Interviewer: How does a binder cover greasy side chains when they lie among charges and loop backbone that need polar partners? That is the problem at this site on a HigA family addiction module antidote protein from Bacteroidota.

The target sequence, possibly one domain of the protein: MADYKVVNSRGKEIYTDVNLHPGEILQMELAARNIKKAECAELLGIKPGHFSELLHGKRHVSAATAIRLQKLLGISAEYWMRIQVYHDLFIERNKKSEAA

The starting 92-residue minibinder: SEEEAEELEEEIEEILEAVYRQMKALLPSSSMKDEVKEMQAMLARYMKYYAKEAKKSGPGSKASIKARAKFRKYLKFMLSMLKYLQREAAAQ

Predicted complex (target, then binder):
């Protein structure tokens, strides 16, 4: 599809207007790897309350945290930051639509 | 219910097919190769995990449907990211 429309086998468009905060991805990684949240917070050097805010989308992933996540999980810091950027833009676009 | 689980599974299969197609389209690009391989590893990990979670209880159980719905949400997110990567590759 020339403009990035994705269709199923029947030619119907698959809508991908889903947004995930990087914290939601981190929760999935922890669950899939059987890593406890408290353990991850300790290894990242993040206070439990701040880590909880991160996992629940209340706190940004900083570049420093993204680098630590790369060291811990092997997932590039650039990937975490890209998710953060996509999430922030998605939120802002929906605010303008709601305000209209 | 078993009907909800079946509908979810059909939708997941459709989205997963689209995800694989988009990943294959991006793999020849040297500029996106590492990012796509990273996404492939994550996908494999989540497929194994969510398949296991879905088997822990009956196929129509609330827990099984919840696991499938979460995996579906992730797959839709992957498509969004793959569309974004496609734009970056085209812009270069």
């Amino acid at each position: 599809m020339a403009d990035y429309k994705v269709v199923n086998s029947r030619g119907k468009e698959i809508y991908t207007d889903v947004n995930l905060h990087p914290g939601e991805i981190l929760q999935m990684e922890l669950a899939a790897r059987n890593i406890k949240k408290a353990e991850c917070a300790e290894l990242l050097g993040i206070k439990p309350g701040h880590f909880s805010e991160l996992l629940h989308g209340k706190r940004h992933v900083s570049a420093a945290t993204a680098i630590r996540l790369q060291k811990l999980l092997g997932i590039s810091a650039e990937y975490w930051m890209r998710i953060q950027v996509y999430h922030d833009l998605f939120i802002e676009r929906n605010k303008k639509s709601e305000a209209a | 219910s078993e009907e909800e689980a079946e509908e979810l599974e059909e939708e997941i299969e459709e989205i997963l097919e689209a995800v694989y197609r988009q990943m294959k389209a991006l793999l020849p690009s040297s500029s996106m190769k590492d990012e796509v391989k990273e996404m492939q590893a994550m996908l494999a990990r989540y497929m194994k995990y969510y398949a296991k979670e879905a088997k822990k209880s009956g196929p129509g159980s609330k827990a099984s449907i919840k696991a499938r719905a979460k995996f579906r949400k992730y797959l839709k997110f992957m498509l969004s990211m793959l569309k974004y990567l496609q734009r970056e590759a085209a812009a270069q």

Designer: Structures and outcomes here all come from a model, not an assay. At the start, binder helix 2 lies mainly against the target's helices, helix 3 spans helices and loops, and helix 1 meets the N-terminal loop.

Interviewer: What happens with p.Gln22Trp in helix 1 and p.Gln86Leu in helix 3?

Designer: The pair is predicted to be neutral. Gln22 only grazes target Val6, while tryptophan rests against target Tyr4, Lys5 and Val6. Position 86 touches target Tyr4 either way. The added contact brings no evident benefit, so the starting design stays.

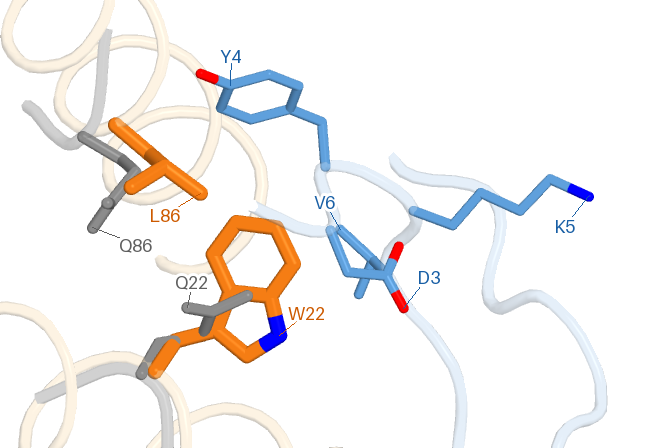
Mutations p.Gln22Trp and p.Gln86Leu, with old side chains gray, new ones orange, and target residues, including Tyr4 and Val6, blue. The close-ups each come from a single predicted structure, whose polar contacts are dashed; the description keeps to bonds found in a majority of the models.

Interviewer: And p.Glu14Asp in helix 1?

Designer: It ranks about the same and is set aside. The shorter acid still touches target Asn8 but loses the hydrogen bond to it and the salt bridge to target Arg10, suggesting those bonds contribute little.

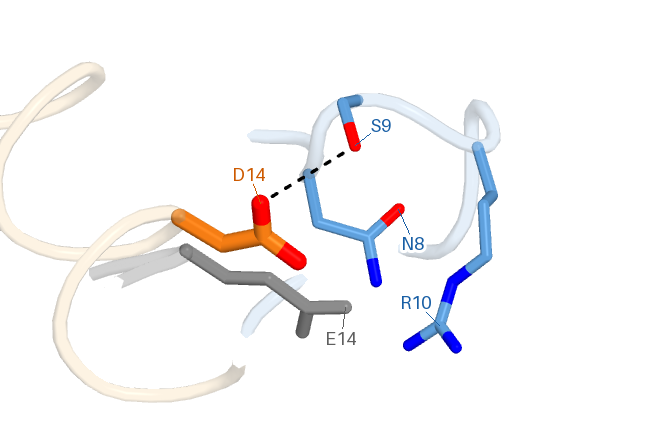
Mutation p.Glu14Asp beside target Asn8, Ser9 and Arg10.

Interviewer: What about p.Tyr49Val in helix 2?

Designer: Predicted binding hardly changes, so tyrosine stays. Valine covers the same target residues, Ala31 and Ala32, which apparently do not require an aromatic partner.

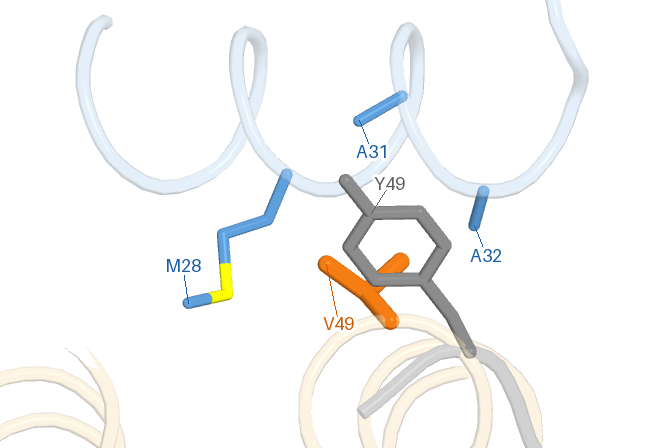
Mutation p.Tyr49Val with target Met28, Ala31 and Ala32.

Interviewer: How about p.Glu14Asn with p.Lys76Met?

Designer: This design ranks level with the start and is not kept. Asn14 trades target Asn8 and Arg10 for a hydrogen bond to the backbone of target Val7. In helix 3, Met76 keeps lysine's contact with target Val18 and adds Ile14.

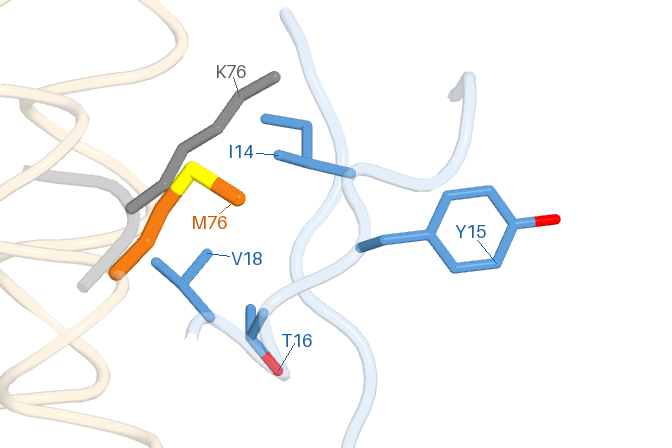
Mutation p.Lys76Met near target Ile14 and Val18.

Interviewer: What comes of p.Met39Asp in helix 2 plus p.Phe77Leu in helix 3?

Designer: The design is predicted to bind more tightly and becomes the best design so far. Met39 only brushes target Tyr79, whereas aspartate forms a salt bridge with target Arg82. Leu77 keeps phenylalanine's hydrophobic partners, target Leu20 and Ile83, and exchanges Ile25 for Tyr86. Charge pairing or repacking could be responsible, but neither mutation can be credited alone.

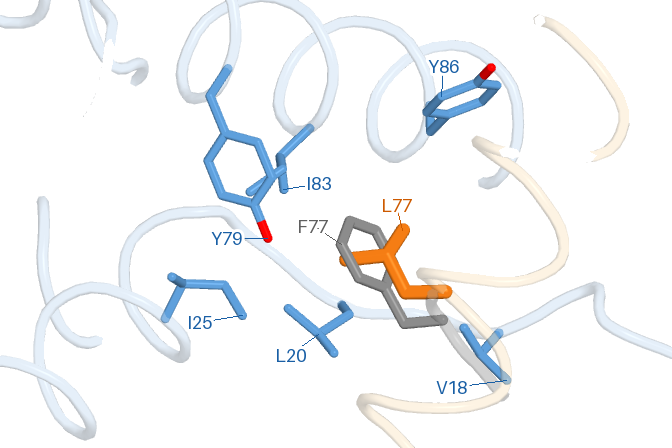
Mutation p.Phe77Leu among target Leu20, Ile25, Ile83 and Tyr86.

Interviewer: With both carried forward, what does p.Arg45Lys do in helix 2?

Designer: It brings a large predicted loss. Arginine forms a salt bridge with target Glu29, despite the like charge of target Arg33 nearby. With lysine, the model cannot place the binder reliably, so positive charge alone seems insufficient.

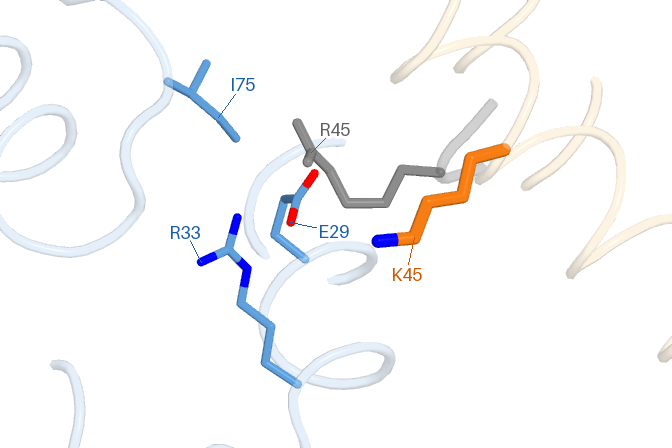
Mutation p.Arg45Lys, overlaid on the earlier pose, near target Glu29 and Arg33.

Interviewer: And p.Gln22Leu?

Designer: That ranks lower. Glutamine's faint touch on target Val6 gives way to no consistent contact. Elsewhere, binder Lys73 and Tyr74 lose hydrogen bonds to the target, but the local contacts do not explain why.

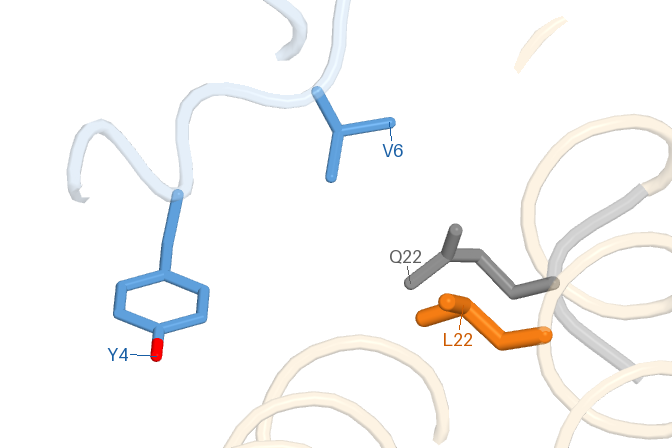
Mutation p.Gln22Leu with target Tyr4 and Val6.

Interviewer: What about p.Ser80Met in helix 3?

Designer: It is predicted to bind more weakly. Serine hydrogen-bonds to target Thr16, including its backbone, while methionine leans on target Tyr86 instead. A small hydroxyl probably suits this loop better than a long nonpolar chain.

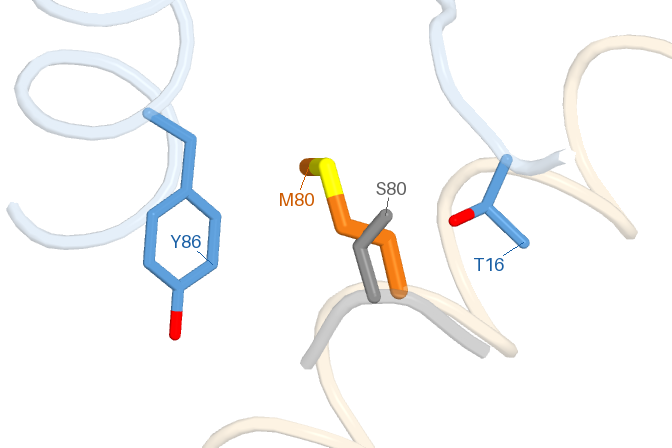
Mutation p.Ser80Met with target Thr16 and Tyr86.

Interviewer: How does p.Arg45Trp fare?

Designer: By the model, it is far less likely to bind, and no dependable arrangement emerges. Tryptophan cannot replace the salt bridge to target Glu29. Taken with lysine, this suggests a need for arginine's reach and its broad, charged guanidinium group.

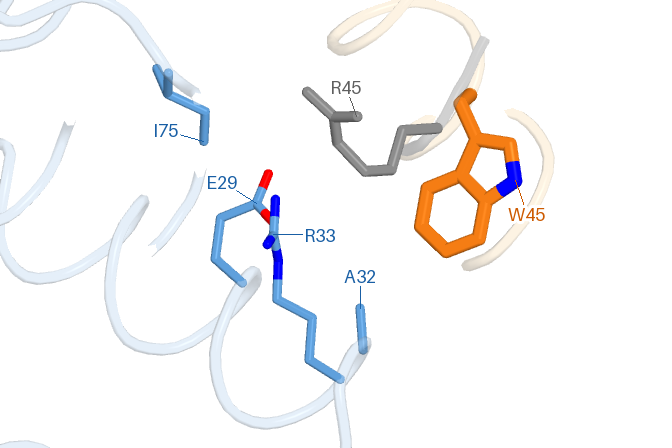
Mutation p.Arg45Trp, overlaid on the earlier pose, near target Glu29, Ala32 and Arg33.

Interviewer: And next door, p.Tyr46Gln?

Designer: That is predicted to be strongly deleterious. Tyrosine lies against target Ile25, Met28 and Glu29 and hydrogen-bonds to that glutamate. Glutamine can form hydrogen bonds too, so the missing ring may be the problem, though the complex is too uncertain to read new contacts from.

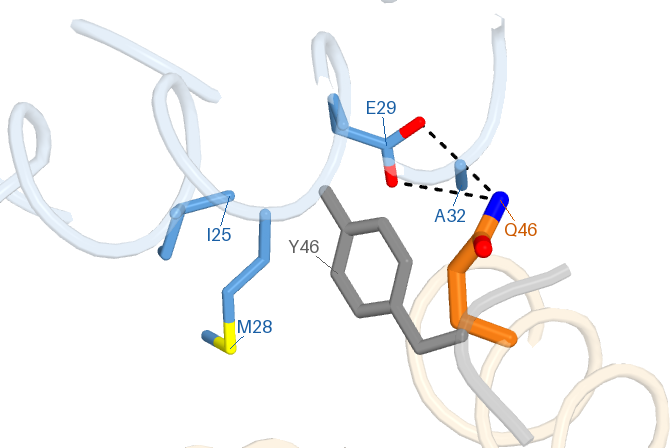
Mutation p.Tyr46Gln with target Ile25, Met28 and Glu29.

Interviewer: What about p.Glu35Asn in helix 2 with p.Tyr84Val in helix 3?

Designer: The pair ranks far lower, without a trustworthy binding geometry. Glu35 scarcely reaches target Arg82, while Tyr84 rests on target Tyr86. Losing that aromatic contact is a plausible cause, but the two effects cannot be separated.

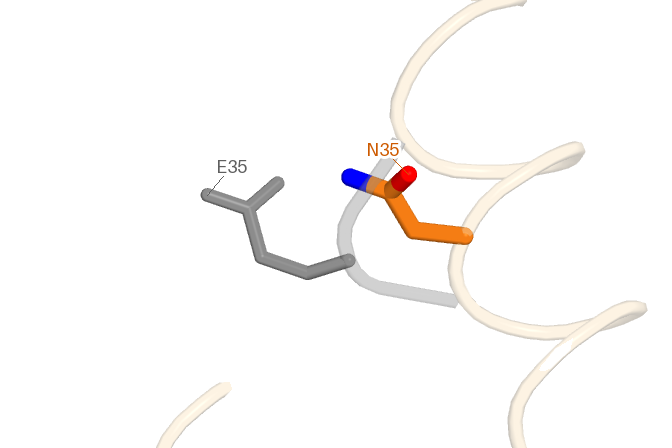
Mutation p.Glu35Asn, overlaid on the earlier pose, with no target residue close enough to draw.

Interviewer: What does p.Met81Gln do in helix 3?

Designer: It gives a predicted gain and joins the best design so far. Methionine contacts target Tyr79 and Tyr86, whereas glutamine sits against target Ile83. Helix 2 contacts shift too: binder Glu38 gains target Ile75, and binder Asp39 loses its salt bridge. Glutamine shows no hydrogen bond to the target, so the benefit may come from the interface resettling.

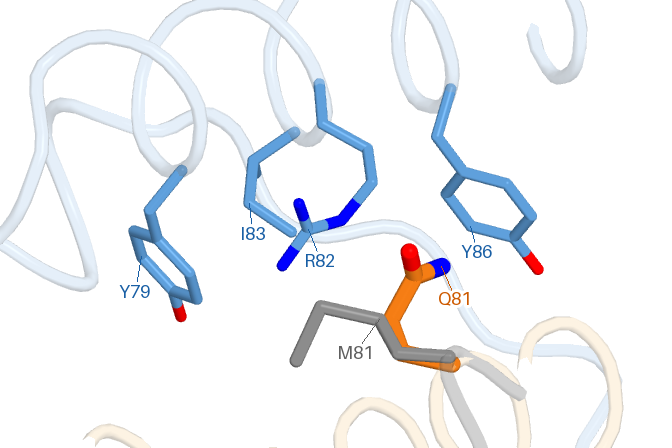
Mutation p.Met81Gln among target Tyr79, Ile83 and Tyr86.

Interviewer: On that background, what about p.Tyr49Leu?

Designer: It is predicted to bind much more weakly. Leucine keeps target Ala32 but loses Ala31, which both tyrosine and valine reach. Since valine is neutral in the starting design, shape may matter more than size, although the backgrounds differ.

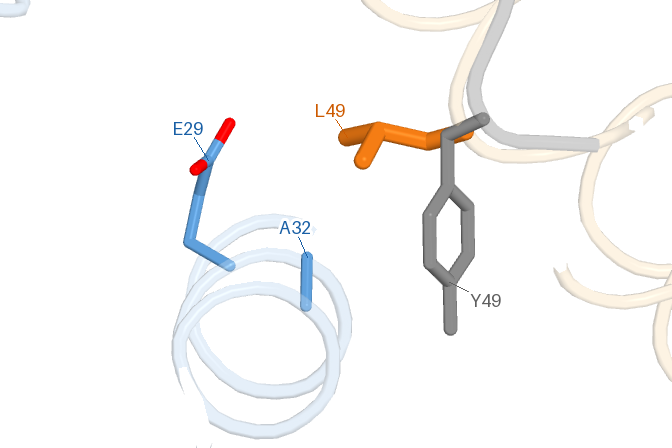
Mutation p.Tyr49Leu, with the old binder overlaid on the new pose, near target Glu29 and Ala32.

Interviewer: And p.Leu77His?

Designer: This ranks higher and is carried forward. Histidine keeps leucine's contacts with target Val18, Leu20 and Ile25, swaps Tyr86 for Ile83, and hydrogen-bonds to the Leu20 backbone. Binder Ser80 also gains bonds to the backbone of target Thr16 and Val18. The ring seems to cover hydrophobic surface while giving the loop a polar partner, which neither leucine nor phenylalanine can supply.

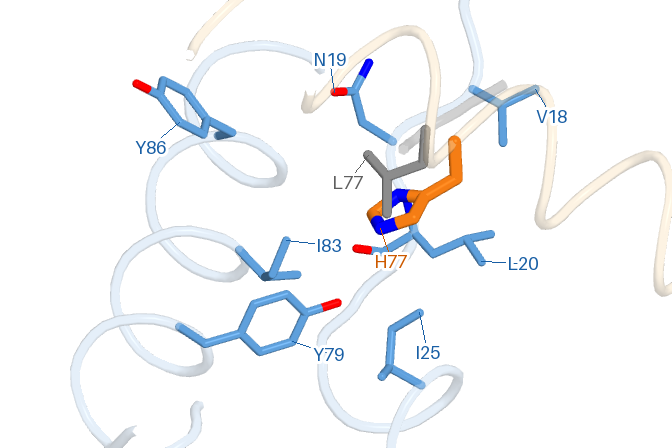
Mutation p.Leu77His among target Val18, Leu20, Ile25 and Ile83.

Interviewer: What about p.Arg87Asp, late in helix 3?

Designer: It is predicted to be deleterious. Arginine's salt bridge with target Asp3 disappears, and aspartate merely skims target Met1 and Ala2. An acid is presumably a poor match for that acidic neighbor.

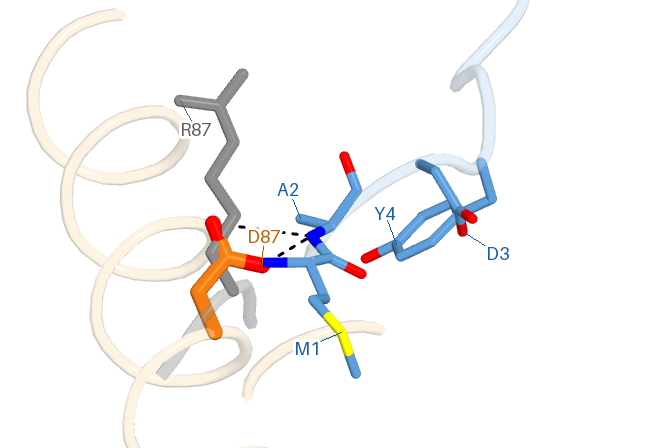
Mutation p.Arg87Asp near target Met1, Ala2 and Asp3.

Interviewer: How does p.Glu38Phe in helix 2 turn out?

Designer: The predicted loss is large. Glutamate nestles against target Ile75 and Ser76, hydrogen-bonding to the serine's side chain and backbone. Phenylalanine only touches that serine and cannot make those bonds, which likely anchor the helix.

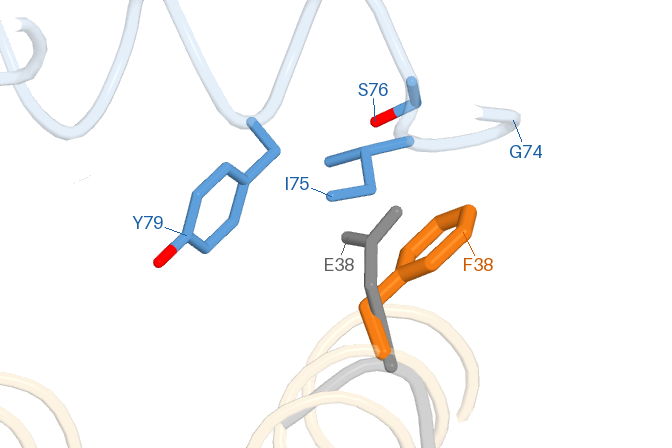
Mutation p.Glu38Phe beside target Ile75 and Ser76.

Interviewer: And p.Tyr84Arg?

Designer: It is predicted to be neutral, so tyrosine remains. Arginine keeps the contact with target Tyr86 but gives up packing and hydrogen bonding with target Asn19. A salt bridge gained between binder Glu35 and target Arg82 may compensate.

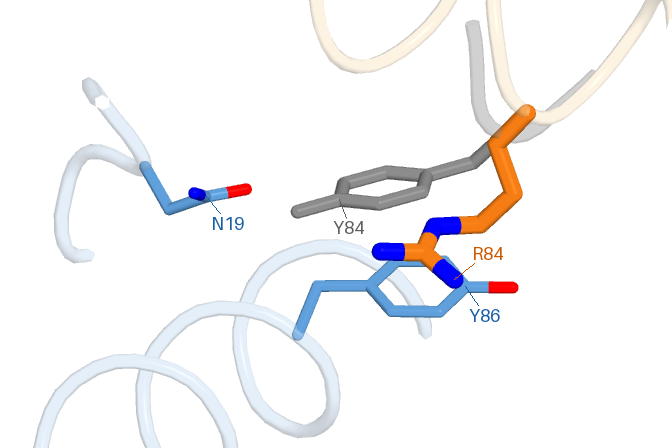
Mutation p.Tyr84Arg with target Asn19 and Tyr86.

Interviewer: What about p.Ala41Val in helix 2?

Designer: That design ranks far lower. Neither residue makes lasting contact with the target, so direct contacts offer no explanation. Binder His77 and Ser80 lose their hydrogen bonds to the target backbone, perhaps because the bulkier, branched valine disturbs the binder's helices.

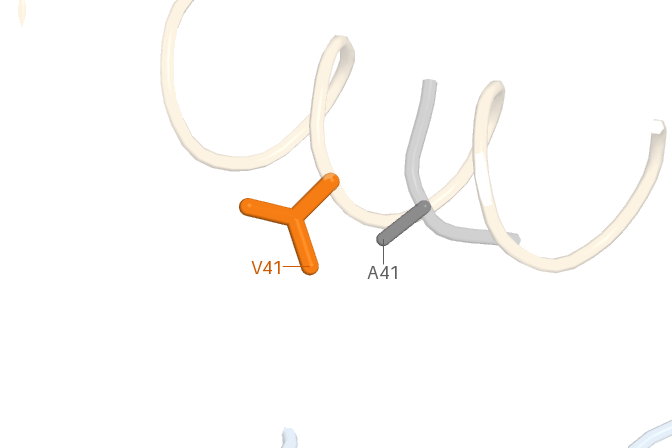
Mutation p.Ala41Val, with no target residue close enough to draw.

Interviewer: Which design is best overall?

Designer: The one carrying p.Met39Asp, p.Met81Gln and p.Phe77His, the last reached by way of leucine. It ranks far above the start, and its interface is predicted with confidence.

Its sequence: SEEEAEELEEEIEEILEAVYRQMKALLPSSSMKDEVKEDQAMLARYMKYYAKEAKKSGPGSKASIKARAKFRKYLKHMLSQLKYLQREAAAQ

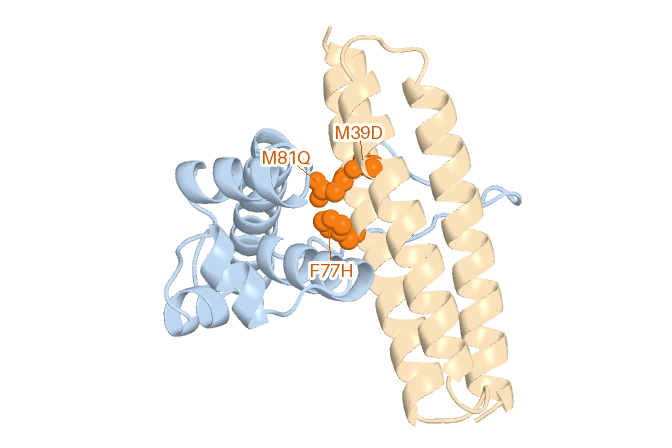
The final complex, with the target pale blue, the binder pale orange, and side chains that differ from the start as orange spheres.

Interviewer: So what does this target want from a binder?

Designer: On helix 2, the predictions favor a hydrogen-bond acceptor at 38 for target Ser76, arginine at 45 for target Glu29, and tyrosine at 46 to combine packing with hydrogen bonding. Position 49 does best covering both target Ala31 and Ala32. On helix 3, they favor histidine at 77 and a small hydroxyl at 80 to engage the target's loop backbone, glutamine over methionine at 81, and a positive charge at 87 for target Asp3. Binder Asp39 is retained, but its own contribution is unresolved.

The predictions argue against replacing those polar anchors with nonpolar bulk, reversing the charge at 87, or assuming that lysine at 45, leucine at 49 or valine at 41 is harmless. Overall, they favor side chains that cover this site's hydrophobic patches while also satisfying the polar groups beside them.